A binder for this site on the Sce7726 family protein from Bacteroidales faced a mixed chemical problem. Leucines and tyrosines on the target's helices and strands lay among charged and polar groups, so greasy surface had to be covered without stripping water from charges that would be left unpaired. All structures and outcomes described here were predicted by computation, and none was measured.

Target sequence: MKKYGLQSAEYIKCLFIDYLLSRCKELIIGNELMYGIKRKVVDLVVLQKNKIIAVEIKSDSDNLNRLEEQISEYKKIFDYILIVTTEKHASRISEVVPSEIGIYIFKENLLMKKIRNPRIQRNKDKVEMLYSINAKYLCKLEGFTLSKYDTDEIRQKYAKRRISNIQEILFMYLTQKYKERFTLFMNERGMLTHIEDLNLLSSSFQIE

Starting binder sequence: MSEEKKARVLEWLLGMLSIYAGRDPDAMSPEEREQNLKDMQDAIDEAILVINGESKDDEDFDI

This is the structural model for those sequences.
Amino acid sequence: MKKYGLQSAEYIKCLFIDYLLSRCKELIIGNELMYGIKRKVVDLVVLQKNKIIAVEIKSDSDNLNRLEEQISEYKKIFDYILIVTTEKHASRISEVVPSEIGIYIFKENLLMKKIRNPRIQRNKDKVEMLYSINAKYLCKLEGFTLSKYDTDEIRQKYAKRRISNIQEILFMYLTQKYKERFTLFMNERGMLTHIEDLNLLSSSFQIE
Amino acid sequence: MSEEKKARVLEWLLGMLSIYAGRDPDAMSPEEREQNLKDMQDAIDEAILVINGESKDDEDFDI
Repeated sequence: MKKYGLQSAEYIKCLFIDYLLSRCKELIIGNELMYGIKRKVVDLVVLQKNKIIAVEIKSDSDNLNRLEEQISEYKKIFDYILIVTTEKHASRISEVVPSEIGIYIFKENLLMKKIRNPRIQRNKDKVEMLYSINAKYLCKLEGFTLSKYDTDEIRQKYAKRRISNIQEILFMYLTQKYKERFTLFMNERGMLTHIEDLNLLSSSFQIE
Repeated sequence: MSEEKKARVLEWLLGMLSIYAGRDPDAMSPEEREQNLKDMQDAIDEAILVINGESKDDEDFDI
């Protein structure tokens, strides 16, 4: 498979990151965020204006068999969901993807066409959002003492509390998780994002 | 479109042109070389529209 072409999901990530940076000044981007109870992975997470945006990449080489399931999982946690794909999938995606999901298409000339904006998700799952937050972070916010025997108890205590701001807490957590990484990425990136730059945006990358 | 935004969009288009110009012509078929030139022309045409304030692709990414 070519490393640099629309058959590569990693290359499309790079193109979309560059597009985002050209069209928005104030955002933070994370790569391959692990989230929720099932520890699923979203291709990109974008943090903008207190919103958490899921980005799903479908390259020429990908099939769409799991797309509806992926969208269903994203709806539990993310404020907005975007599908970023190619002209190969454009017709099929328009048929199967619900109208509240945003759609962006990369053409063969690597320029982007926005088919539609997403709409905000309203059926988010509080428990899935809590399991997307590090238990140590939750303990620090509430003054709880963390022990490995209390991890689920801490999240259950949060779930029982009347906390109207769980989305804000998740946004702040993700911002803390990715802001320094994103700053390093922006300093290391030149005019273009390369596939090797994507690791800087991953939580597995060690920052001194 | 603000001047700052024009600059960011133009930088993005120059990045695309850098990709097209950096392709090795000896690694391409005649058809691939012709398509590469067309892609360069399309990107240049869009850059001119941005400079002239005539681009329709100037929307912010703002949800």

The binder, a 63-residue miniprotein, met the target with two helices and a C-terminal tail. Each mutant was compared with the reference, meaning the best design up to that point. Swaps always refer to the binder, and target residues are identified as such.

## Mutant 1: V9→A and R23→A

Together, V9→A and R23→A were predicted to diminish binding. In the starting design, V9 on helix 1 had grazed target S22 and R23, while the binder's own R23, in the following loop, had brushed target L110. The mutant could not be placed reliably on the target. Shortening both side chains may have removed peripheral support, but neither swap could be blamed individually.

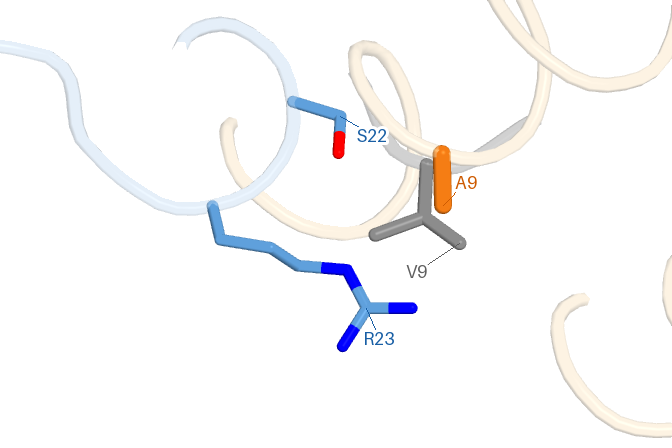
V9→A, laid onto the reference pose near target S22 and R23, with the old side chain gray, the new one orange and target residues blue. The close-ups each come from a single predicted structure, whose polar contacts are dashed; only those that persist from model to model count as bonds in the text.

## Mutant 2: D39→N

With D39→N, predicted affinity was essentially unchanged, and the starting design remained the reference. Both side chains rested against target N109 from helix 2. Elsewhere, binder Y20 gained contact with target L110, and binder E11 lost contact with target M191. Asparagine is close to aspartate in shape but neutral, so the negative charge appeared dispensable.

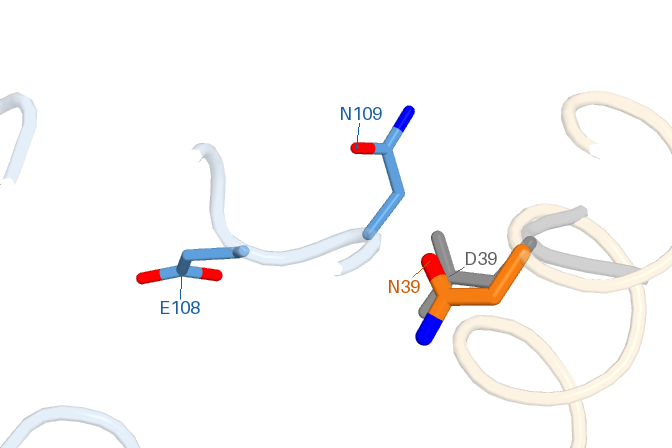
D39→N beside target E108 and N109.

## Mutant 3: D39→E and D57→N

The modelled interaction got weaker with D39→E and D57→N. D39 had touched target N109, and the backbone of D57, in the tail, had hydrogen-bonded to target R23. No dependable binding geometry emerged for the mutant. A longer acid might have approached target E108 unfavorably, or neutralizing position 57 might have reduced attraction to the target's arginine, but the pair left both possibilities open.

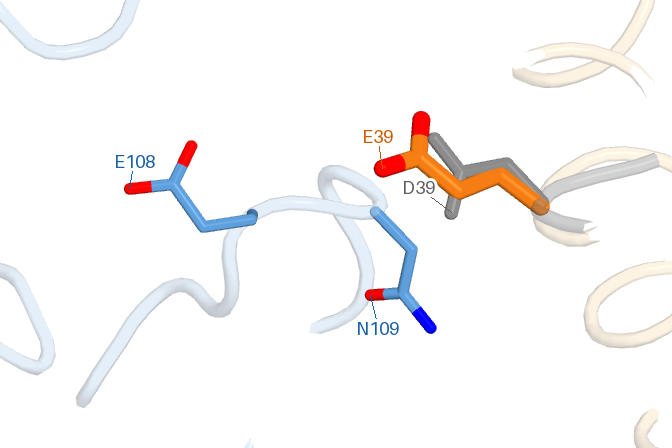
D39→E, superimposed on the reference pose, with target E108 and N109.

## Mutant 4: E59→R and I63→K

The mutant carrying E59→R and I63→K came out far behind in the prediction. In the reference tail, E59 had formed a salt bridge with target K114, and I63 had nestled among target I53, Y80, L82 and P118. The mutant's placement was uncertain, though chemistry suggested two liabilities. Arginine would face a like charge, and lysine would bring a charge into a hydrophobic pocket, where shedding its water is costly. Their separate effects were not tested.

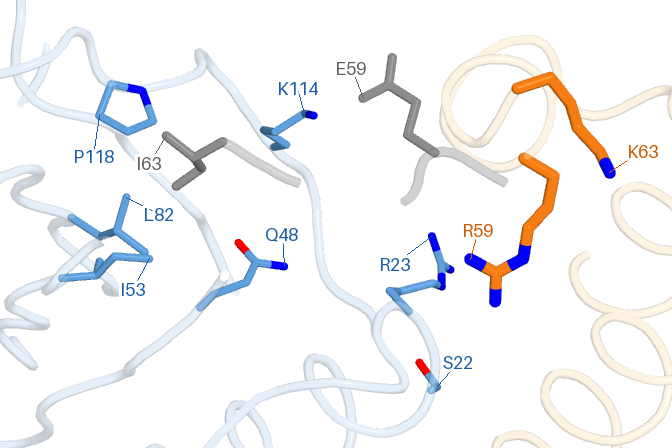
I63→K and E59→R, overlaid on the reference pose, with target R23, Q48, I53, L82, K114 and P118.

## Mutant 5: G15→M

G15→M was predicted to impair binding. This helix 1 glycine had lain just within reach of target M191 and L192, and with methionine there the complex could not be modelled with confidence. Because glycine has no side chain, it lets a helix approach another surface closely. Methionine probably needed more room than was available, however suitable the greasy neighbors looked.

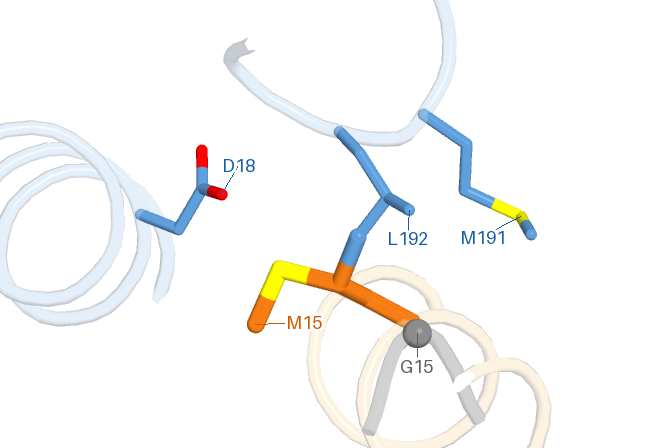
G15→M near target D18, M191 and L192.

## Mutant 6: W12→F and D39→N

Predicted affinity was lower after W12→F and D39→N. From helix 1, W12 had spread across target D18, Y19, S22, R23 and L111, while D39 had met target N109. The mutant gave no trustworthy arrangement to inspect. Since D39→N alone had made little difference, suspicion fell on W12→F, whose smaller ring presumably could not cover the surface spanned by tryptophan.

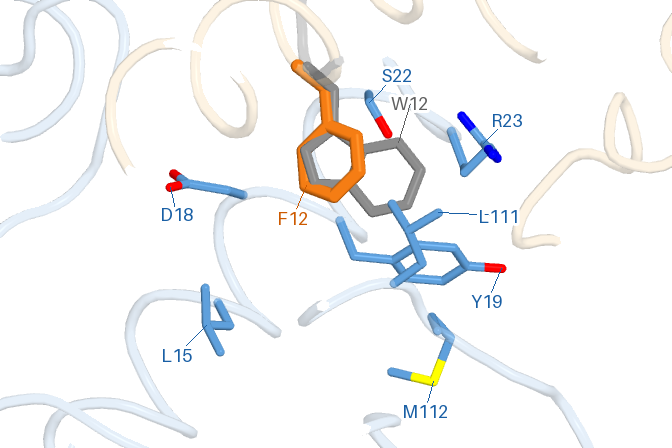
W12→F among target L15, D18, Y19, S22, R23, L111 and M112.

## Mutant 7: D39→N and A43→V

Combining D39→N with A43→V was predicted to boost binding, and both swaps entered the reference. N39 stayed against target N109. One turn along helix 2, A43 had made no lasting contact, whereas valine just reached target N109 and L111. Binder D42 gained packing and a hydrogen bond with target N109, and binder Y20 met target L110, although binder E11 and W12 lost target M191 and L111, respectively.

Comparison with mutant 2 pointed to valine as the useful addition. Its direct contact was light, so it may have acted partly by adjusting how the helix sat.

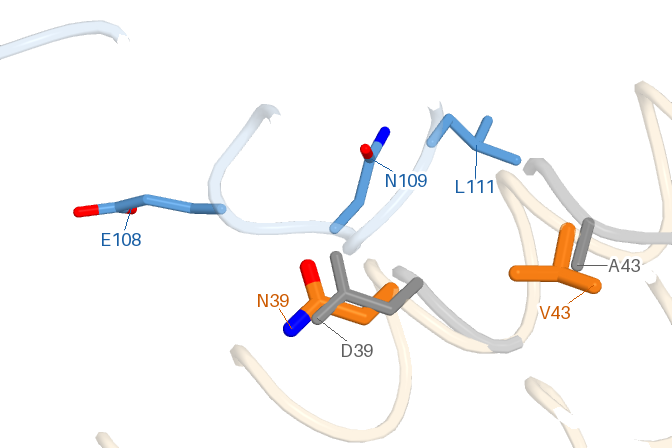
D39→N and A43→V with target E108, N109 and L111.

## Mutant 8: N39→L

N39→L came out behind the new reference in the prediction. Leucine still leaned on target N109, but binder I19, over on helix 1, lost its contact with target L110. The branched side chain may have fitted this polar loop awkwardly and shifted the neighboring helix, although the contacts at position 39 itself offered no explanation.

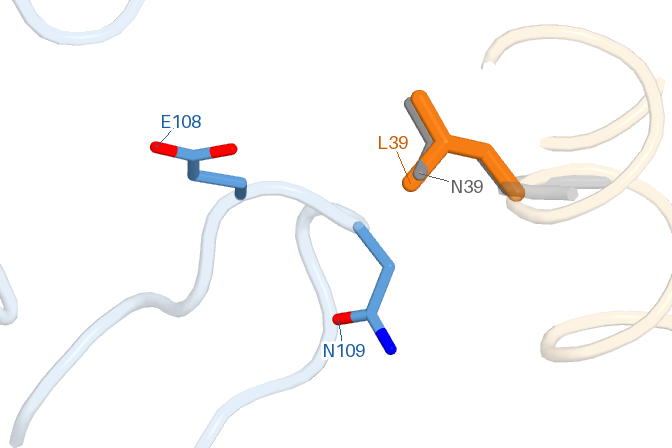
N39→L next to target E108 and N109.

## Mutant 9: V9→I

With V9→I, the modelled interaction got stronger, and this mutant became the reference. Both residues lay against target R23, so no new partner accounted for the gain. Arginine has a hydrocarbon stem beneath its charged tip, and isoleucine's extra carbon may have covered that stem more fully. Isoleucine also tends to suit a helix somewhat better than valine.

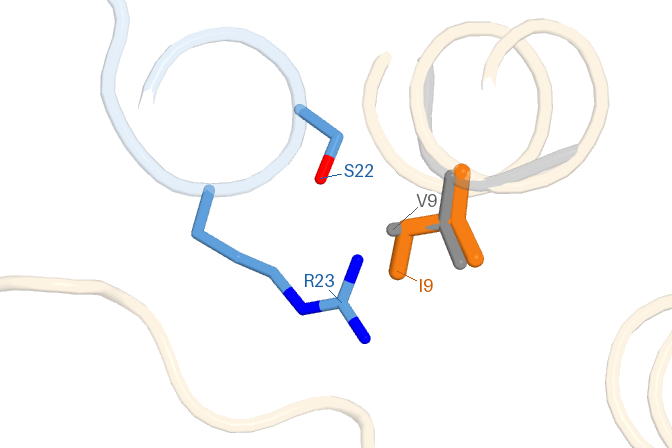
V9→I alongside target S22 and R23.

## Mutant 10: L14→A and Y20→L

Predicted affinity was much higher with L14→A and Y20→L, and both helix 1 swaps were carried forward. Position 14 only skimmed target M191, before and after. Y20 had contacted target L110 and hydrogen-bonded to the backbone of target N109, while leucine kept only the packing.

Other contacts rearranged. Binder W12 regained target L111, binder M16 traded target L111 for L15, and binder N39 formed a hydrogen bond to the backbone of target E108. In the tail, D57 lost a salt bridge with target R23, and I63 lost a backbone hydrogen bond to target Q48. A smaller residue at position 20 may have let the helices settle more snugly, outweighing the lost polar contacts, but a contribution from A14 could not be excluded.

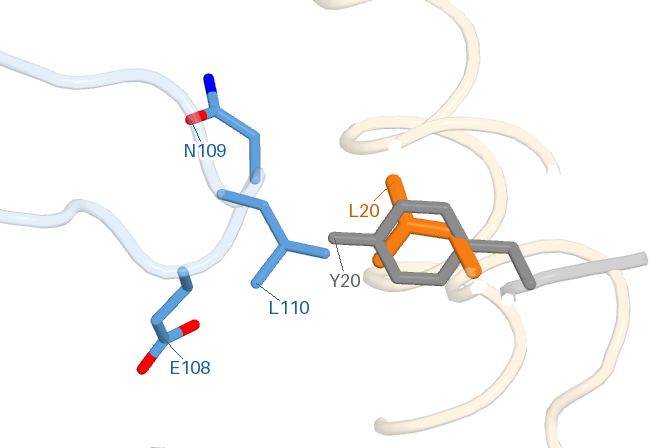
Y20→L with target E108, N109 and L110.

## Mutant 11: E4→D and R23→Q

E4→D and R23→Q left predicted binding about level, so neither was kept. Near the start of helix 1, E4 had made only glancing contact with target K25, whereas aspartate formed a salt bridge to it. In the loop, glutamine gave up the arginine's faint contacts with target Y11, E108 and L110. The effects may have cancelled, or both may have been small, since exposed salt bridges compete with water and often add little.

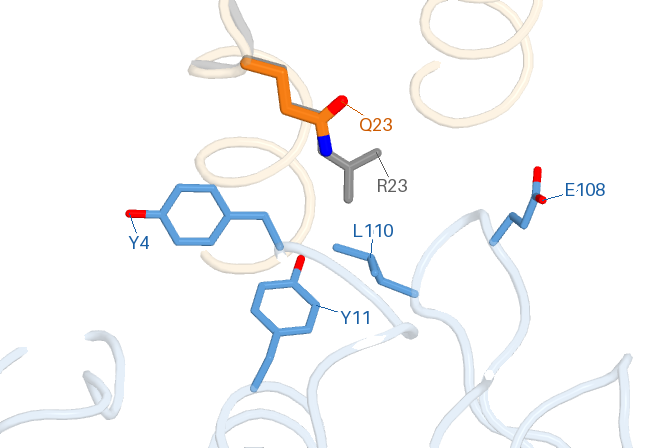
R23→Q near target Y4, Y11, E108 and L110.

## Mutant 12: R8→A and V43→I

The pairing of R8→A and V43→I finished roughly even in the prediction, and the reference stood. R8 on helix 1 had hydrogen-bonded to the backbone of target S22 and lain against the like-charged target K25. Alanine retained only a light touch on S22. At position 43, isoleucine contacted target L111 as valine had. Relief of charge repulsion, or the larger residue at 43, could have offset the lost hydrogen bond.

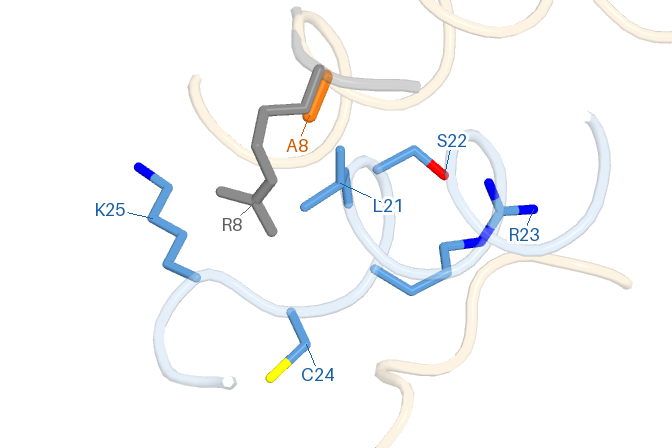
R8→A beside target L21, S22, R23, C24 and K25.

## Mutant 13: I19→F and N39→H

Introducing I19→F and N39→H weakened the modelled interaction. I19 on helix 1 had bridged target L110 and L192, whereas phenylalanine kept L110 but exchanged L192 for target Y4 and Y11. Histidine preserved the hydrogen bond to the backbone of target E108 and lay against both that residue and target N109.

Among the wider changes, binder W12 and V43 lost target L111, and binder M16 moved from target L15 back to L111. The bulkier rings may have disturbed the central packing even as they made new contacts, though their shares could not be separated.

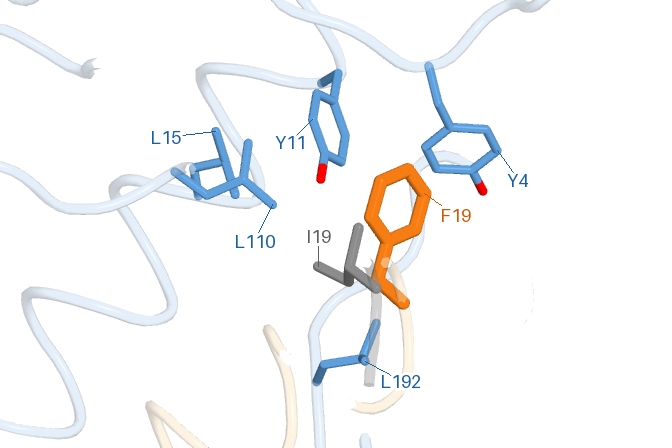
I19→F amid target Y4, Y11, L15, L110 and L192.

## Mutant 14: R23→G

On its own, R23→G was predicted to diminish binding. The loop's slight contacts with target Y11, E108 and L110 vanished. Binder R8 and I9 gained contacts around target S22, but binder W12 lost target Y19, and binder N39 and D57 lost their hydrogen bonds to target E108 and R23. Glutamine had shed the same loop contacts in mutant 11 without evident cost, so glycine's flexibility, which could loosen the link between the helices, was the likelier cause.

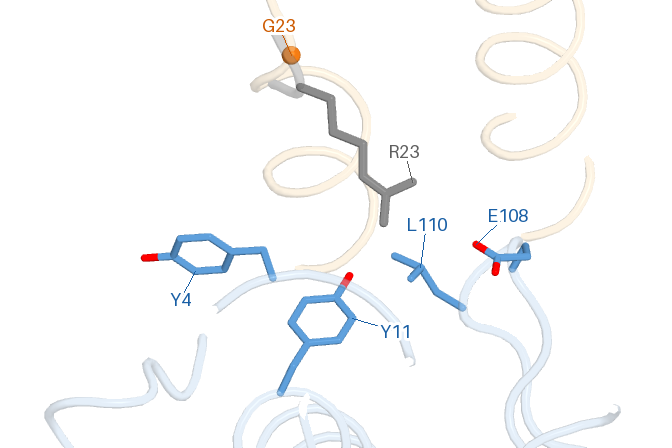
R23→G with target Y4, Y11, E108 and L110.

## Mutant 15: N39→F

Predicted affinity hardly moved with N39→F, and asparagine was retained. Phenylalanine gave up the hydrogen bond to the backbone of target E108 but rested on target E108 and N109, perhaps repaying the loss with a broad, flat surface. Position 39 therefore did not seem to require polarity, and leucine's earlier setback, in a different reference, could not simply be put down to hydrophobicity.

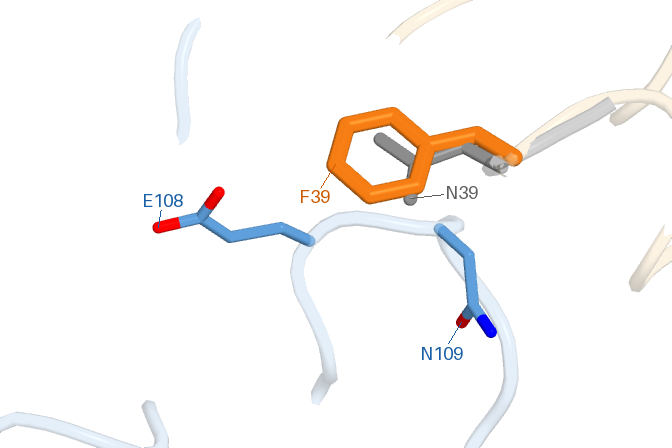
N39→F beside target E108 and N109.

## Mutant 16: I9→E and D57→H

The swaps I9→E and D57→H were predicted to impair binding. Glutamate replaced isoleucine's packing on target R23 with a salt bridge. In the tail, histidine lost the backbone hydrogen bond to that arginine and only grazed target M112. Binder F61 and I63 also slipped off target R23 and L82, respectively, while binder E46 picked up target L111. The new charge pair apparently did not compensate for lost packing and a loosened tail, although either swap could have been responsible.

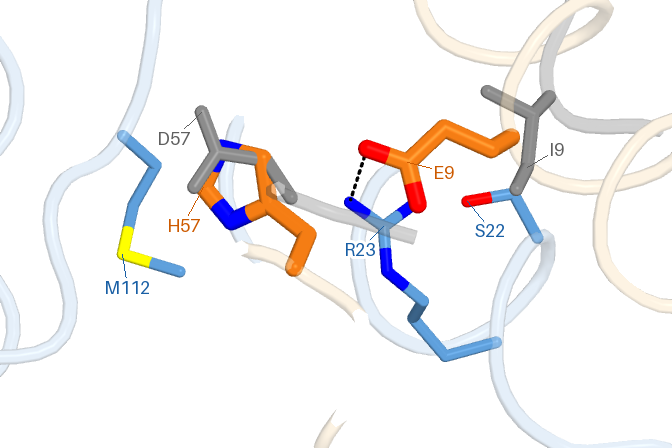
I9→E and D57→H around target S22, R23 and M112.

## Mutant 17: Q35→R and E59→D

With Q35→R and E59→D, the modelled interaction stayed about as strong, and the reference was unchanged. Q35 on helix 2 had lacked a stable partner, and arginine just reached target E108. E59 had been only loosely in touch with target R23 and K114 in this reference, whereas aspartate formed a salt bridge with K114. As in mutant 11, an added charge pair came with no clear net benefit.

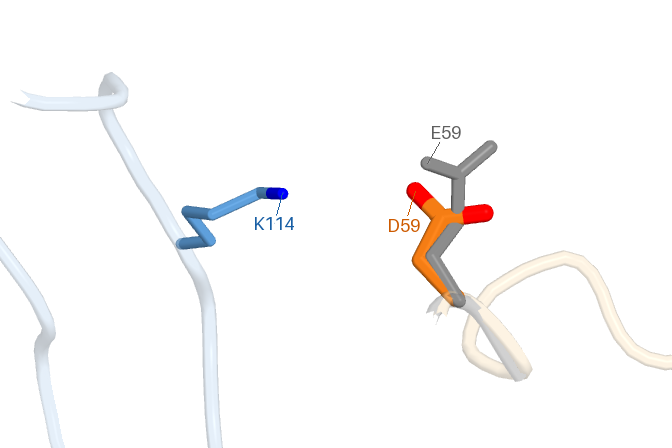
E59→D near target K114.

## What the target favored

The best design overall was mutant 10, which came out far ahead of the start in the prediction and had a confidently modelled interface. It carried V9→I, L14→A, Y20→L, D39→N and A43→V.

Final binder sequence: MSEEKKARILEWLAGMLSILAGRDPDAMSPEEREQNLKNMQDVIDEAILVINGESKDDEDFDI

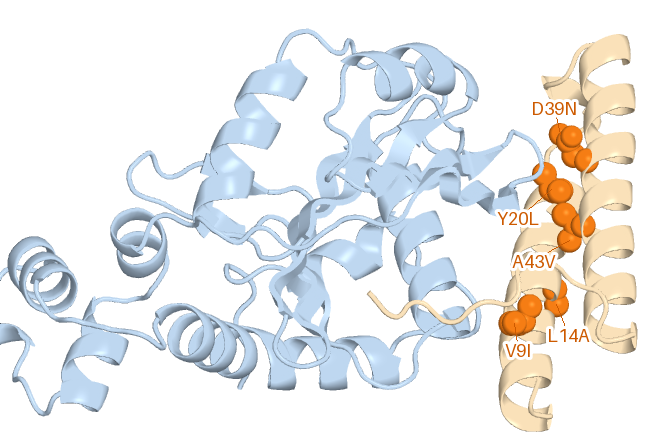
The whole final complex, with the target pale blue, the binder pale orange and side chains that differ from the start as orange spheres.

The predictions favored a hydrophobic face on helix 1, built around a broad tryptophan at position 12. Isoleucine at 9 covered target R23, while the medium-sized binder residues M16, I19 and L20 gathered around target L110, with alanine accepted at 14. On helix 2, valine or isoleucine at 43 suited target L111, and binder N39 and D42 hydrogen-bonded to the target's E108 and N109 loop. Phenylalanine served about equally at 39, although leucine fared worse. In the tail, F61 and I63 occupied the hydrophobic patch around target L82, supported by backbone hydrogen bonds from binder D57 and F61 and a salt bridge from binder D62 to target K49.

The predictions argued against bulk at position 15, glycine at 23 and, probably, a smaller ring at 12. Paired swaps also cast doubt on an aromatic ring at 19, alanine or glutamate at 9, replacement of D57 and, above all, positive charges at 59 and 63. Overall, the models favored nonpolar side chains sized to the available space, while extra salt bridges at the rim brought no evident gain.